Q: The target is an antibiotic biosynthesis monooxygenase family protein from Gammaproteobacteria: MCILEMVTFTVKMGVTEEHLQALSQDFEKALKREVPGFIRRSLVKSIANNLWIELIWWDSMKSASLALEVVTKTREFDMYCSALLDGGGNDISYFQAISTV

The binder is a nanobody, numbered sequentially along its chain, and it starts as: QVQLVESGGGVVQAGGSLRLSCAASGSTSNIFRMAWYRQAPGNVRRLVAAIFRSGSVTNYEDSVRGRFTISRDNAENTVSLQMNSLKPEDTAIYYCNVRFVDPEILGVVQSWGQGTQVTVSS

Backbone model:
């Protein structure tokens, strides 16, 4: 019953991939610290354009919902979002994992 | 679930100053970002400035950096925009915006004010 959270965003001009990776890793540390039920995370970039996706696996929808309430109170979240175009963070989707290999 | 009331708009000469204010009420405990947007005639609404919960993390549109200052008072749930060195191109309807977590829909929701007109005459 794994839940996949998908957050789609673009990055502000002038923010390097290296800087974004560092912000994303700090955000991961906050997730691990604050939210039980975090499984893993991937940050991916579109091959074709400047679209980025945070992919976060949770053990349940309860854990994913708690994360939404808790991480928005962290400085790591604030710093990450400040590097995103229009502040990011408002294009969130949740998926039930049906099949994994 | 969050209502917004803006104030402080008006008419001012180029080079002048205005301070916009926006008060949030309702389910305000989950607000993590407060912002000002503006919309000039014939254009899309665009972000002017945003401020996050800590108060020290901010974003500004390049054209207003150094002239505008966003601040928030978490106890009063208010956000303000101090606008200095105003130019005719700053003329727009300014909208207050908040982003908050809504646990019932498991997502981030926005609320918008009705807008306040700022007119900068040359």
């Amino acid at each position: 019953m794994c839940i996949l959270e998908m957050v789609t965003f673009t990055v502000k001009m002038g923010v390097t991939e290296e800087h974004l990776q560092a912000l994303s890793q700090d955000f991961e540390k906050a997730l691990k610290r604050e939210v039980p039920g975090f499984i893993r995370r991937s940050l991916v970039k579109s091959i074709a354009n400047n679209l980025w996706i945070e992919l976060i696996w949770w053990d349940s929808m309860k854990s994913a919902s708690l994360a939404l309430e808790v991480v928005t109170k962290t400085r790591e979240f604030d710093m990450y979002c400040s590097a995103l175009l229009d502040g990011g963070g408002n294009d969130i989707s949740y998926f039930q994992a049906i099949s994994t290999v | 679930q969050v209502q917004l009331v803006e104030s402080g708009g008006g008419v001012v000469q180029a080079g002048g100053s205005l301070r916009l204010s926006c008060a949030a009420s309702g389910s305000t405990s989950n607000i993590f970002r407060m912002a000002w947007y503006r919309q000039a005639p014939g254009n899309v609404r665009r972000l002017v400035a945003a401020i996050f919960r800590s108060g020290s993390v901010t974003n500004y549109e390049d054209s207003v950096r150094g002239r505008f200052t966003i601040s928030r008072d978490n106890a009063e749930n208010t956000v303000s925009l101090q606008m200095n060195s105003l130019k005719p191109e700053d003329t727009a309807i300014y909208y207050c915006n908040v982003r908050f977590v809504d646990p019932e829909i498991l997502g981030v929701v926005q609320s918008w004010g009705q807008g306040t007109q700022v007119t900068v005459s040359s």

Where do they meet?

A: The nanobody covers a helical stretch of the target from Met61 to Ser82 and the loop that follows, around Asp86 and Asn90. All structures here come from models, and the effects on binding are predicted from those modelled interfaces, not measured. Each design is compared with the template, the best sequence up to that point.

Q: The nanobody's Ser56, in CDR2, hydrogen-bonds to the target's Arg75. What does Ser56Asp do?

A: It is predicted to improve binding, and this design becomes the template. The hydrogen bond turns into a salt bridge, so pairing opposite charges probably explains the gain.

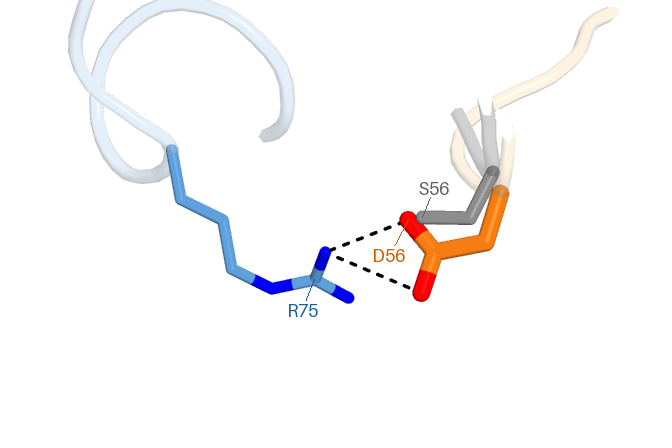
Ser56Asp beside the target's Arg75, with the old side chain in gray, the new one in orange and target residues in blue. In every panel, a dashed line is a polar contact in that particular model; some don't hold up in repeat predictions, and the text doesn't count them.

Q: Phe52, also in CDR2, lies against the target's Asp78, Cys81 and Ser82. How does Phe52Arg fare?

A: It is predicted to be tolerated, with no gain, so the template stays. Arginine still reaches Cys81 and forms a salt bridge with Asp78. That may offset losing the Ser82 contact and the hydrogen bond from the nanobody's Arg33 to the target's Asp86 backbone.

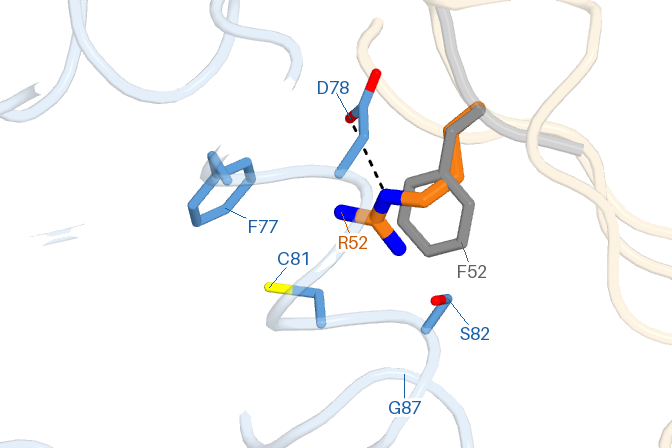
Phe52Arg with the target's Phe77, Asp78, Cys81, Ser82 and Gly87.

Q: And Phe52Thr, replacing the same ring?

A: This design is predicted to bind far worse. Threonine hydrogen-bonds to Asp78 but reaches neither Cys81 nor Ser82, and its CDR2 neighbours Ser54, Val57 and Asn59 each lose a contact. A short side chain seems to leave the loop poorly seated on the helix.

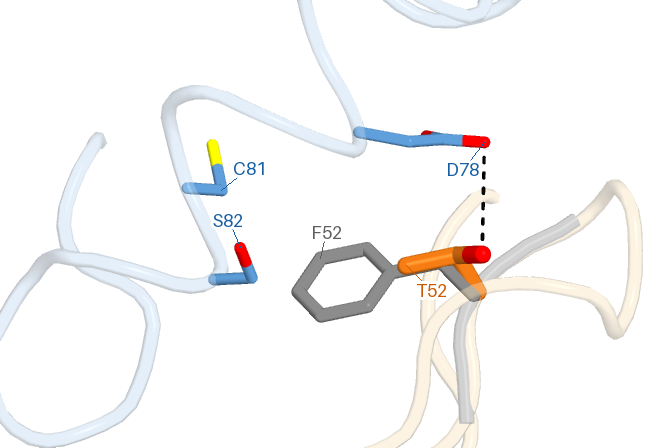
Phe52Thr with the target's Asp78, Cys81 and Ser82.

Q: Ser29, in CDR1, has no consistent contact with the target. What about Ser29Asn?

A: The substitution is predicted to be harmless but no help. Asparagine finds no lasting partner either, and it is not kept.

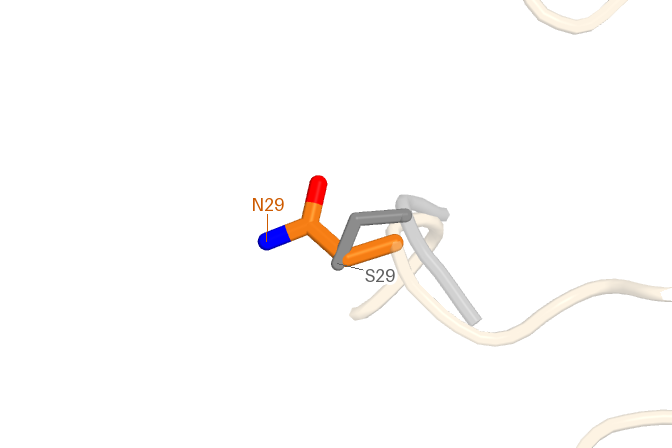
Ser29Asn, with no target residue near enough to draw.

Q: Gln110, in CDR3, only grazes the target's Asn90. What happens with Gln110Glu?

A: Predicted binding is about the same. Glutamate brushes Asn90 just as lightly, and its charge gains no salt bridge, so glutamine stays.

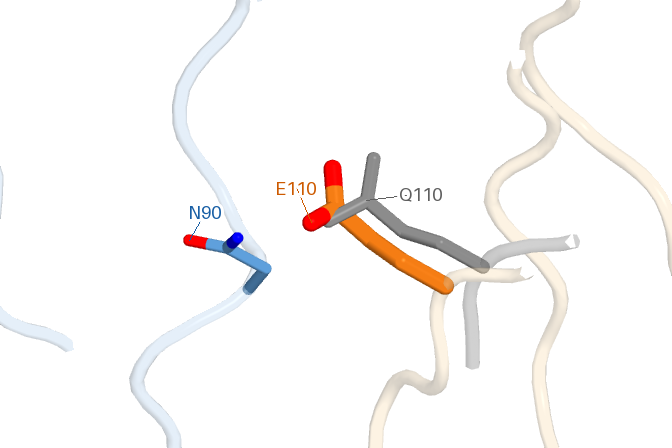
Gln110Glu beside the target's Asn90.

Q: Leu106, in CDR3, rests on the target's Met61, Ser65 and Tyr94. What comes of Leu106Tyr?

A: It is predicted to be tolerated, leaving the template as it is. Tyrosine meets the same three residues, so the patch apparently has room for a ring without rewarding it.

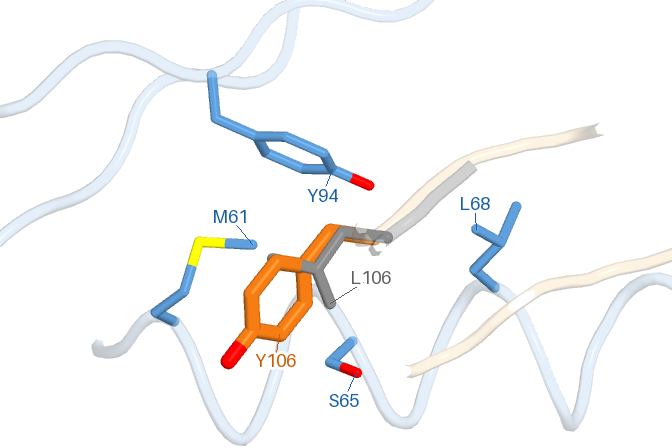
Leu106Tyr with the target's Met61, Ser65, Leu68 and Tyr94.

Q: Phe52 covers the target's Asp78, Cys81 and Ser82, while Val101 in CDR3 sits on Leu68 and Thr72. How does Phe52Ile+Val101Ile do?

A: The pair is predicted to be very damaging. Ile101 keeps both partners, but Ile52 touches only Asp78, and the framework's Tyr37 loses its hold on the target's Asp86. The lost coverage resembles that of Phe52Thr, though neither substitution is seen alone.

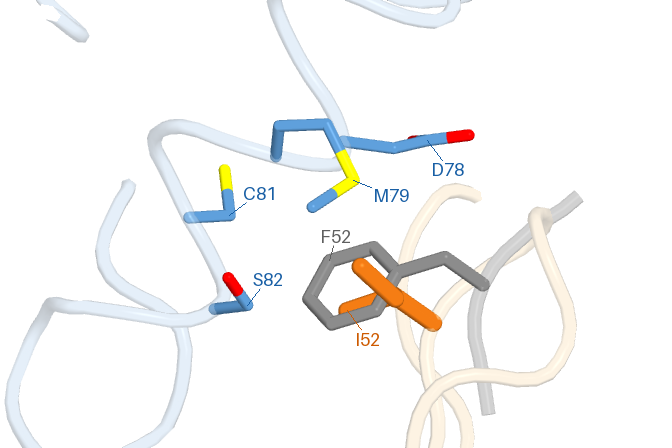
Phe52Ile with the target's Asp78, Met79, Cys81 and Ser82.

Q: What does Ser29Tyr do, where the serine has no regular partner?

A: Predicted binding hardly moves, and serine is retained. Tyrosine makes no stable contact itself. The nanobody's Asn30 picks up the target's Thr72 and Lys73, and Arg33 gains a salt bridge with Asp86, but these bring no evident benefit.

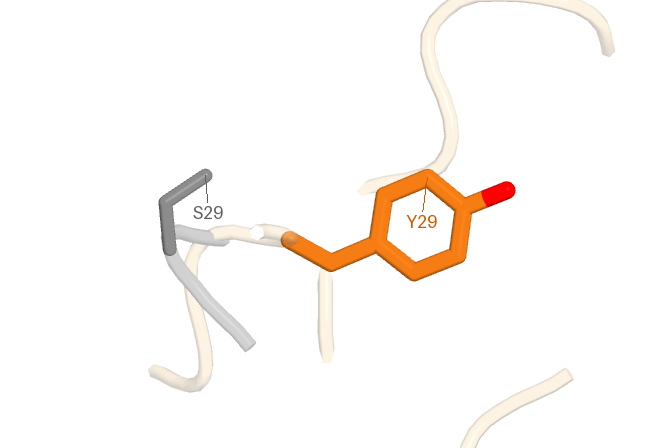
Ser29Tyr, with the old binder laid onto the new pose and no target residue close enough to draw.

Q: Val57, in CDR2, leans on the target's Asp78 and Met79. What about Ser29Asn+Val57Arg, which also changes that free serine?

A: This design is predicted to bind much worse. Asn29 just skims the target's Lys73, Arg57 keeps valine's partners without gaining a salt bridge, and neighbouring Asn59 no longer rests against Ser82. Since Ser29Asn alone is neutral, Val57Arg is the likely cause, perhaps because it puts a long positive side chain near the target's Arg75.

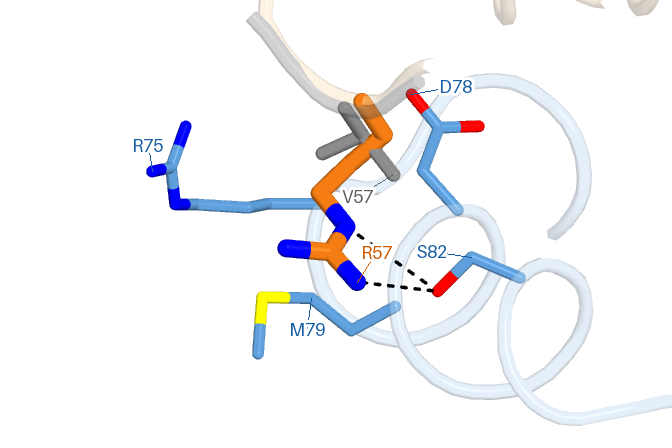
Val57Arg with the target's Arg75, Asp78, Met79 and Ser82.

Q: In CDR3, Phe100 has no persistent target contact, and Leu106 meets Met61, Ser65 and Tyr94. What is the result of Phe100Trp+Leu106Val?

A: Together they are predicted to be advantageous, and both enter the template. Trp100 still has no regular partner and Val106 keeps the same three, but the nanobody's Arg99 adds a hydrogen bond to the target's Gly87 backbone. CDR3 may settle a little differently, though the gain cannot be assigned to either substitution.

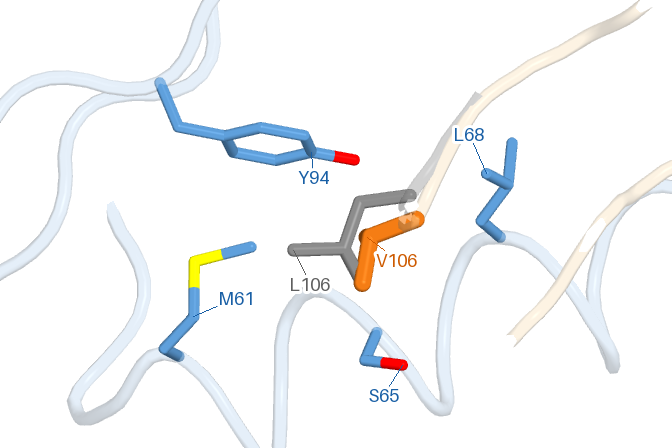
Leu106Val with the target's Met61, Ser65, Leu68 and Tyr94.

Q: Arg33, in CDR1, holds the target's Asp86 through a salt bridge and a hydrogen bond to its backbone. How does Arg33Ile compare?

A: It is predicted to impair binding. Isoleucine only lies against Gly87, while the nanobody's Tyr37 loses its hydrogen bond to Asp86 and Arg99 loses its salt bridge there. The three appear to work as a polar cluster that a hydrocarbon side chain cannot sustain.

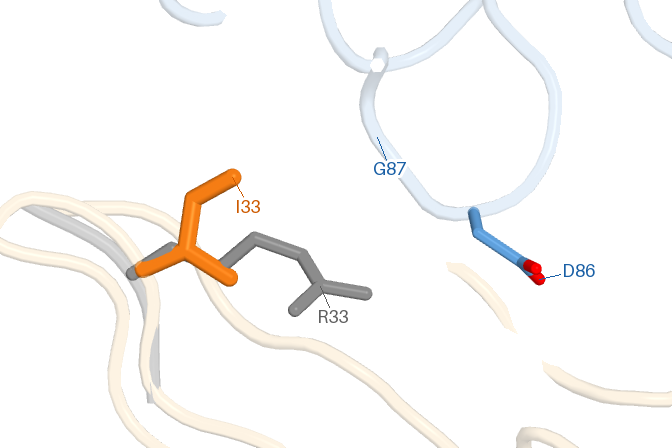
Arg33Ile with the target's Asp86 and Gly87.

Q: Phe32, in CDR1, contacts the target's Thr72 and Phe77. Asn59, in CDR2, touches Ser82 and hydrogen-bonds to its backbone. What does Phe32Ser+Asn59Thr give?

A: The combination is predicted to be very harmful. Ser32 scarcely reaches Thr72 and loses Phe77, while Thr59 trades Ser82 for a hydrogen bond to the target's Lys12. Two attachments to the helical surface weaken at once, and either could be responsible.

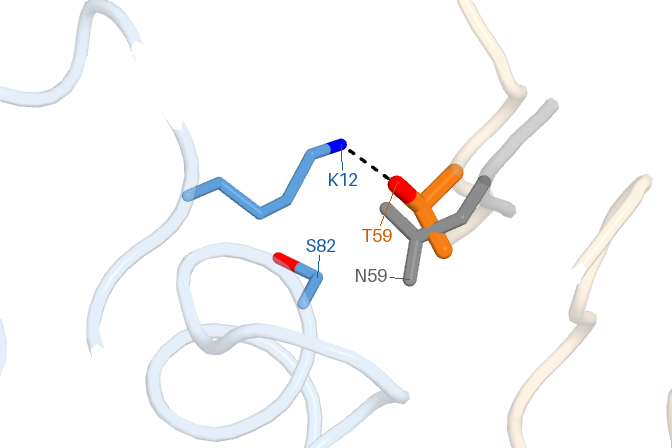
Asn59Thr with the target's Lys12 and Ser82.

Q: Phe52 still spans the target's Asp78, Cys81 and Ser82. What about Phe52Leu?

A: The design is predicted to bind worse. Leucine retains only Asp78, and the hydrogen bonds from the nanobody's Tyr37 and Asn59 to the target disappear. Being hydrophobic is apparently not enough without the reach to cover Cys81.

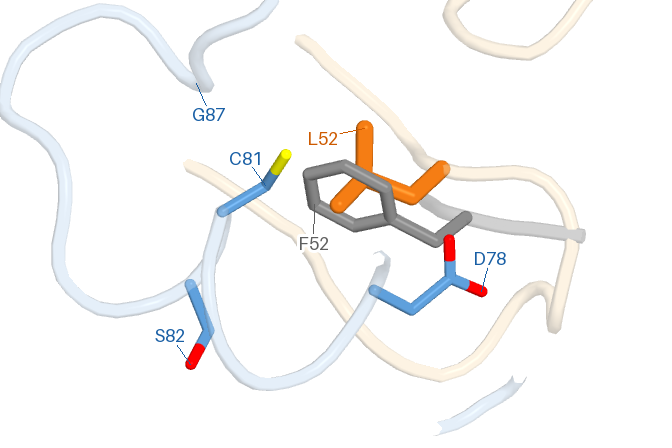
Phe52Leu with the target's Asp78, Cys81, Ser82 and Gly87.

Q: And Phe52Trp, facing those same three residues?

A: Tryptophan is predicted to be helpful and joins the template. It keeps all three contacts and adds the target's Phe77 and Gly87. The nanobody also gains hydrogen bonds from the Arg53 backbone to Asp78 and from Arg99 to Asn90. The broader ring probably fills the space between helix and loop more completely.

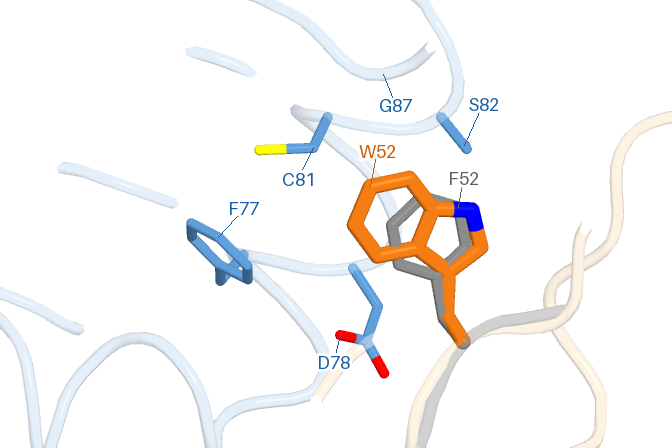
Phe52Trp with the target's Phe77, Asp78, Cys81, Ser82 and Gly87.

Q: What does Phe32Gln do, given that the ring sits on the target's Thr72 and Phe77?

A: It is predicted to impair binding severely. Glutamine keeps Phe77 but loses Thr72. The nanobody's Trp52 also comes away from Phe77, and Arg33 loses its salt bridge with Asp86, suggesting that Phe32 supports its neighbours as well as making its own contacts.

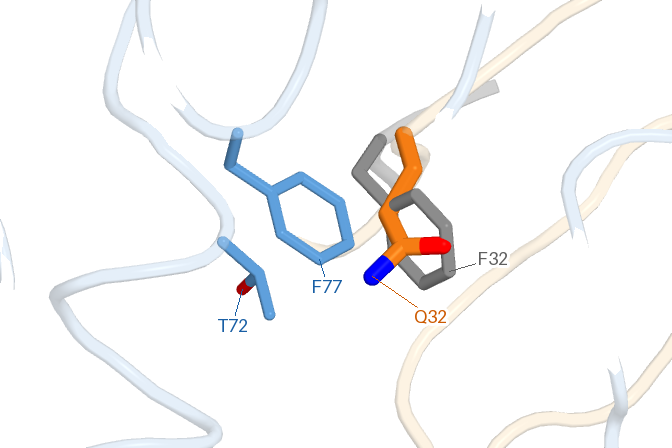
Phe32Gln with the target's Thr72 and Phe77.

Q: Val108, in CDR3, lies against the target's Asn90. How does Val108Ile fare?

A: It is predicted to be tolerated, with no advantage, so valine stays. Isoleucine additionally reaches the target's Leu68 and Ile92, and the contacts do not explain why that brings no gain.

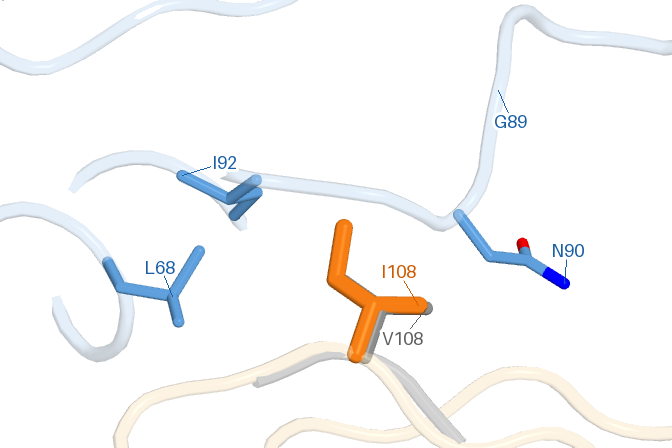
Val108Ile with the target's Leu68, Gly89, Asn90 and Ile92.

Q: Arg53, in CDR2, runs alongside the target's Lys73, and its backbone hydrogen-bonds to Asp78. What about Arg53Phe?

A: It is predicted to bind about as well as the template, which stands. Phenylalanine preserves both interactions, and the nanobody's Ser29 and Asn30 gain hydrogen bonds to Lys73. The position seems to need no charge, since a backbone bond and side-chain packing are available to either residue.

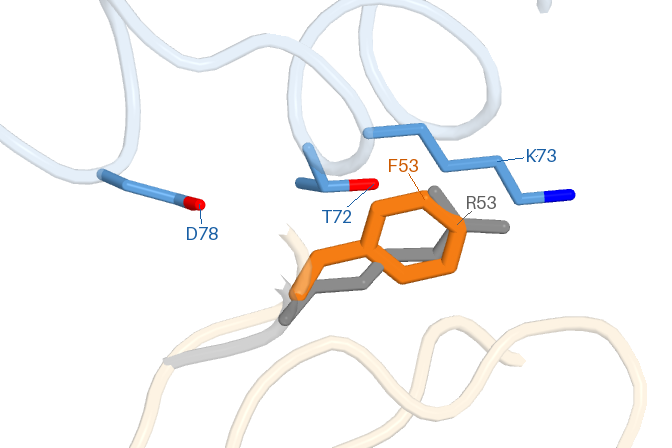
Arg53Phe with the target's Thr72, Lys73 and Asp78.

Q: Phe32 meets the target's Thr72 and Phe77, and Gly107 in CDR3 lightly brushes Leu68. What comes of Phe32Ile+Gly107Ser?

A: The pair is predicted to be damaging. Ile32 keeps both partners, Ser107 skims Leu68 and Asn90, and the nanobody's Arg53 now brings its positive charge near the target's Lys73. That repulsion, the missing aromatic ring or the loss of glycine's flexibility could each contribute, and the two substitutions cannot be separated.

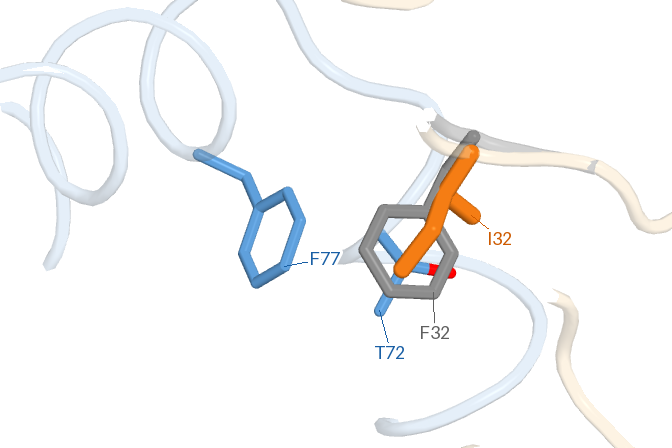
Phe32Ile with the target's Thr72 and Phe77.

Q: And Phe32Asn, replacing the ring on Thr72 and Phe77?

A: This design is predicted to bind far worse. Asparagine makes only glancing contact with the target's Thr72, Phe77 and Asp78. As with glutamine, Trp52 loses Phe77 and Arg33 loses its salt bridge, so a polar amide seems unable to do the ring's work.

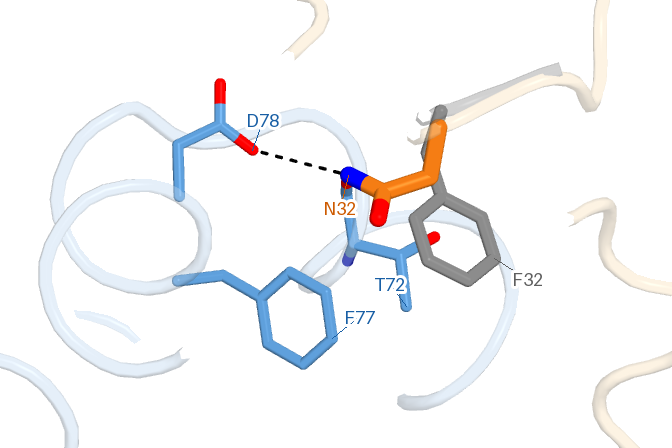
Phe32Asn with the target's Thr72, Phe77 and Asp78.

Q: Which design is best overall?

A: The template carrying Phe52Trp+Ser56Asp+Phe100Trp+Leu106Val, which is predicted to bind far better than the starting nanobody and has a confidently modelled interface. Its sequence is: QVQLVESGGGVVQAGGSLRLSCAASGSTSNIFRMAWYRQAPGNVRRLVAAIWRSGDVTNYEDSVRGRFTISRDNAENTVSLQMNSLKPEDTAIYYCNVRWVDPEIVGVVQSWGQGTQVTVSS

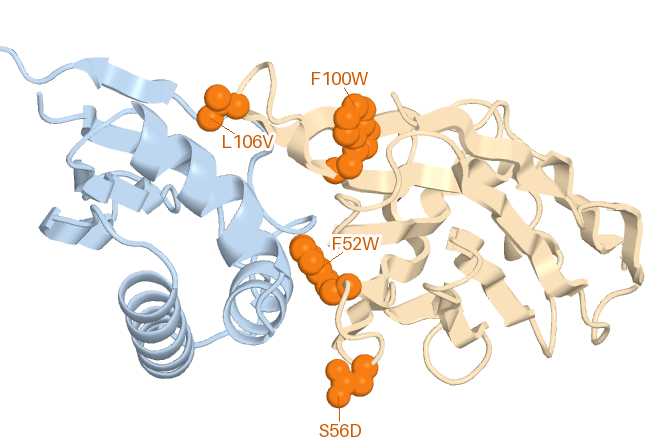
The whole final complex, with the target in pale blue, the binder in pale orange and the side chains that differ from the start as orange spheres.

Q: What does this target want from a binder?

A: The predictions favor aromatic side chains at nanobody positions 32 and 52: phenylalanine on the target's Thr72 and Phe77, and tryptophan stretching from Phe77 across Cys81 to Gly87. They also favor complementary charges, with Asp56 facing the target's Arg75, and Arg33 and Arg99, joined by Tyr37, surrounding its Asp86. Trp100 and Val106 are supported only as a pair. Positions 29, 53, 108 and 110 accept the replacements seen here without a predicted gain.

The predictions argue against polar residues at 32, short or branched ones at 52, and a hydrophobic replacement for Arg33. Arginine at 57, where compact valine sits on the target's Asp78 and Met79, is probably also best avoided.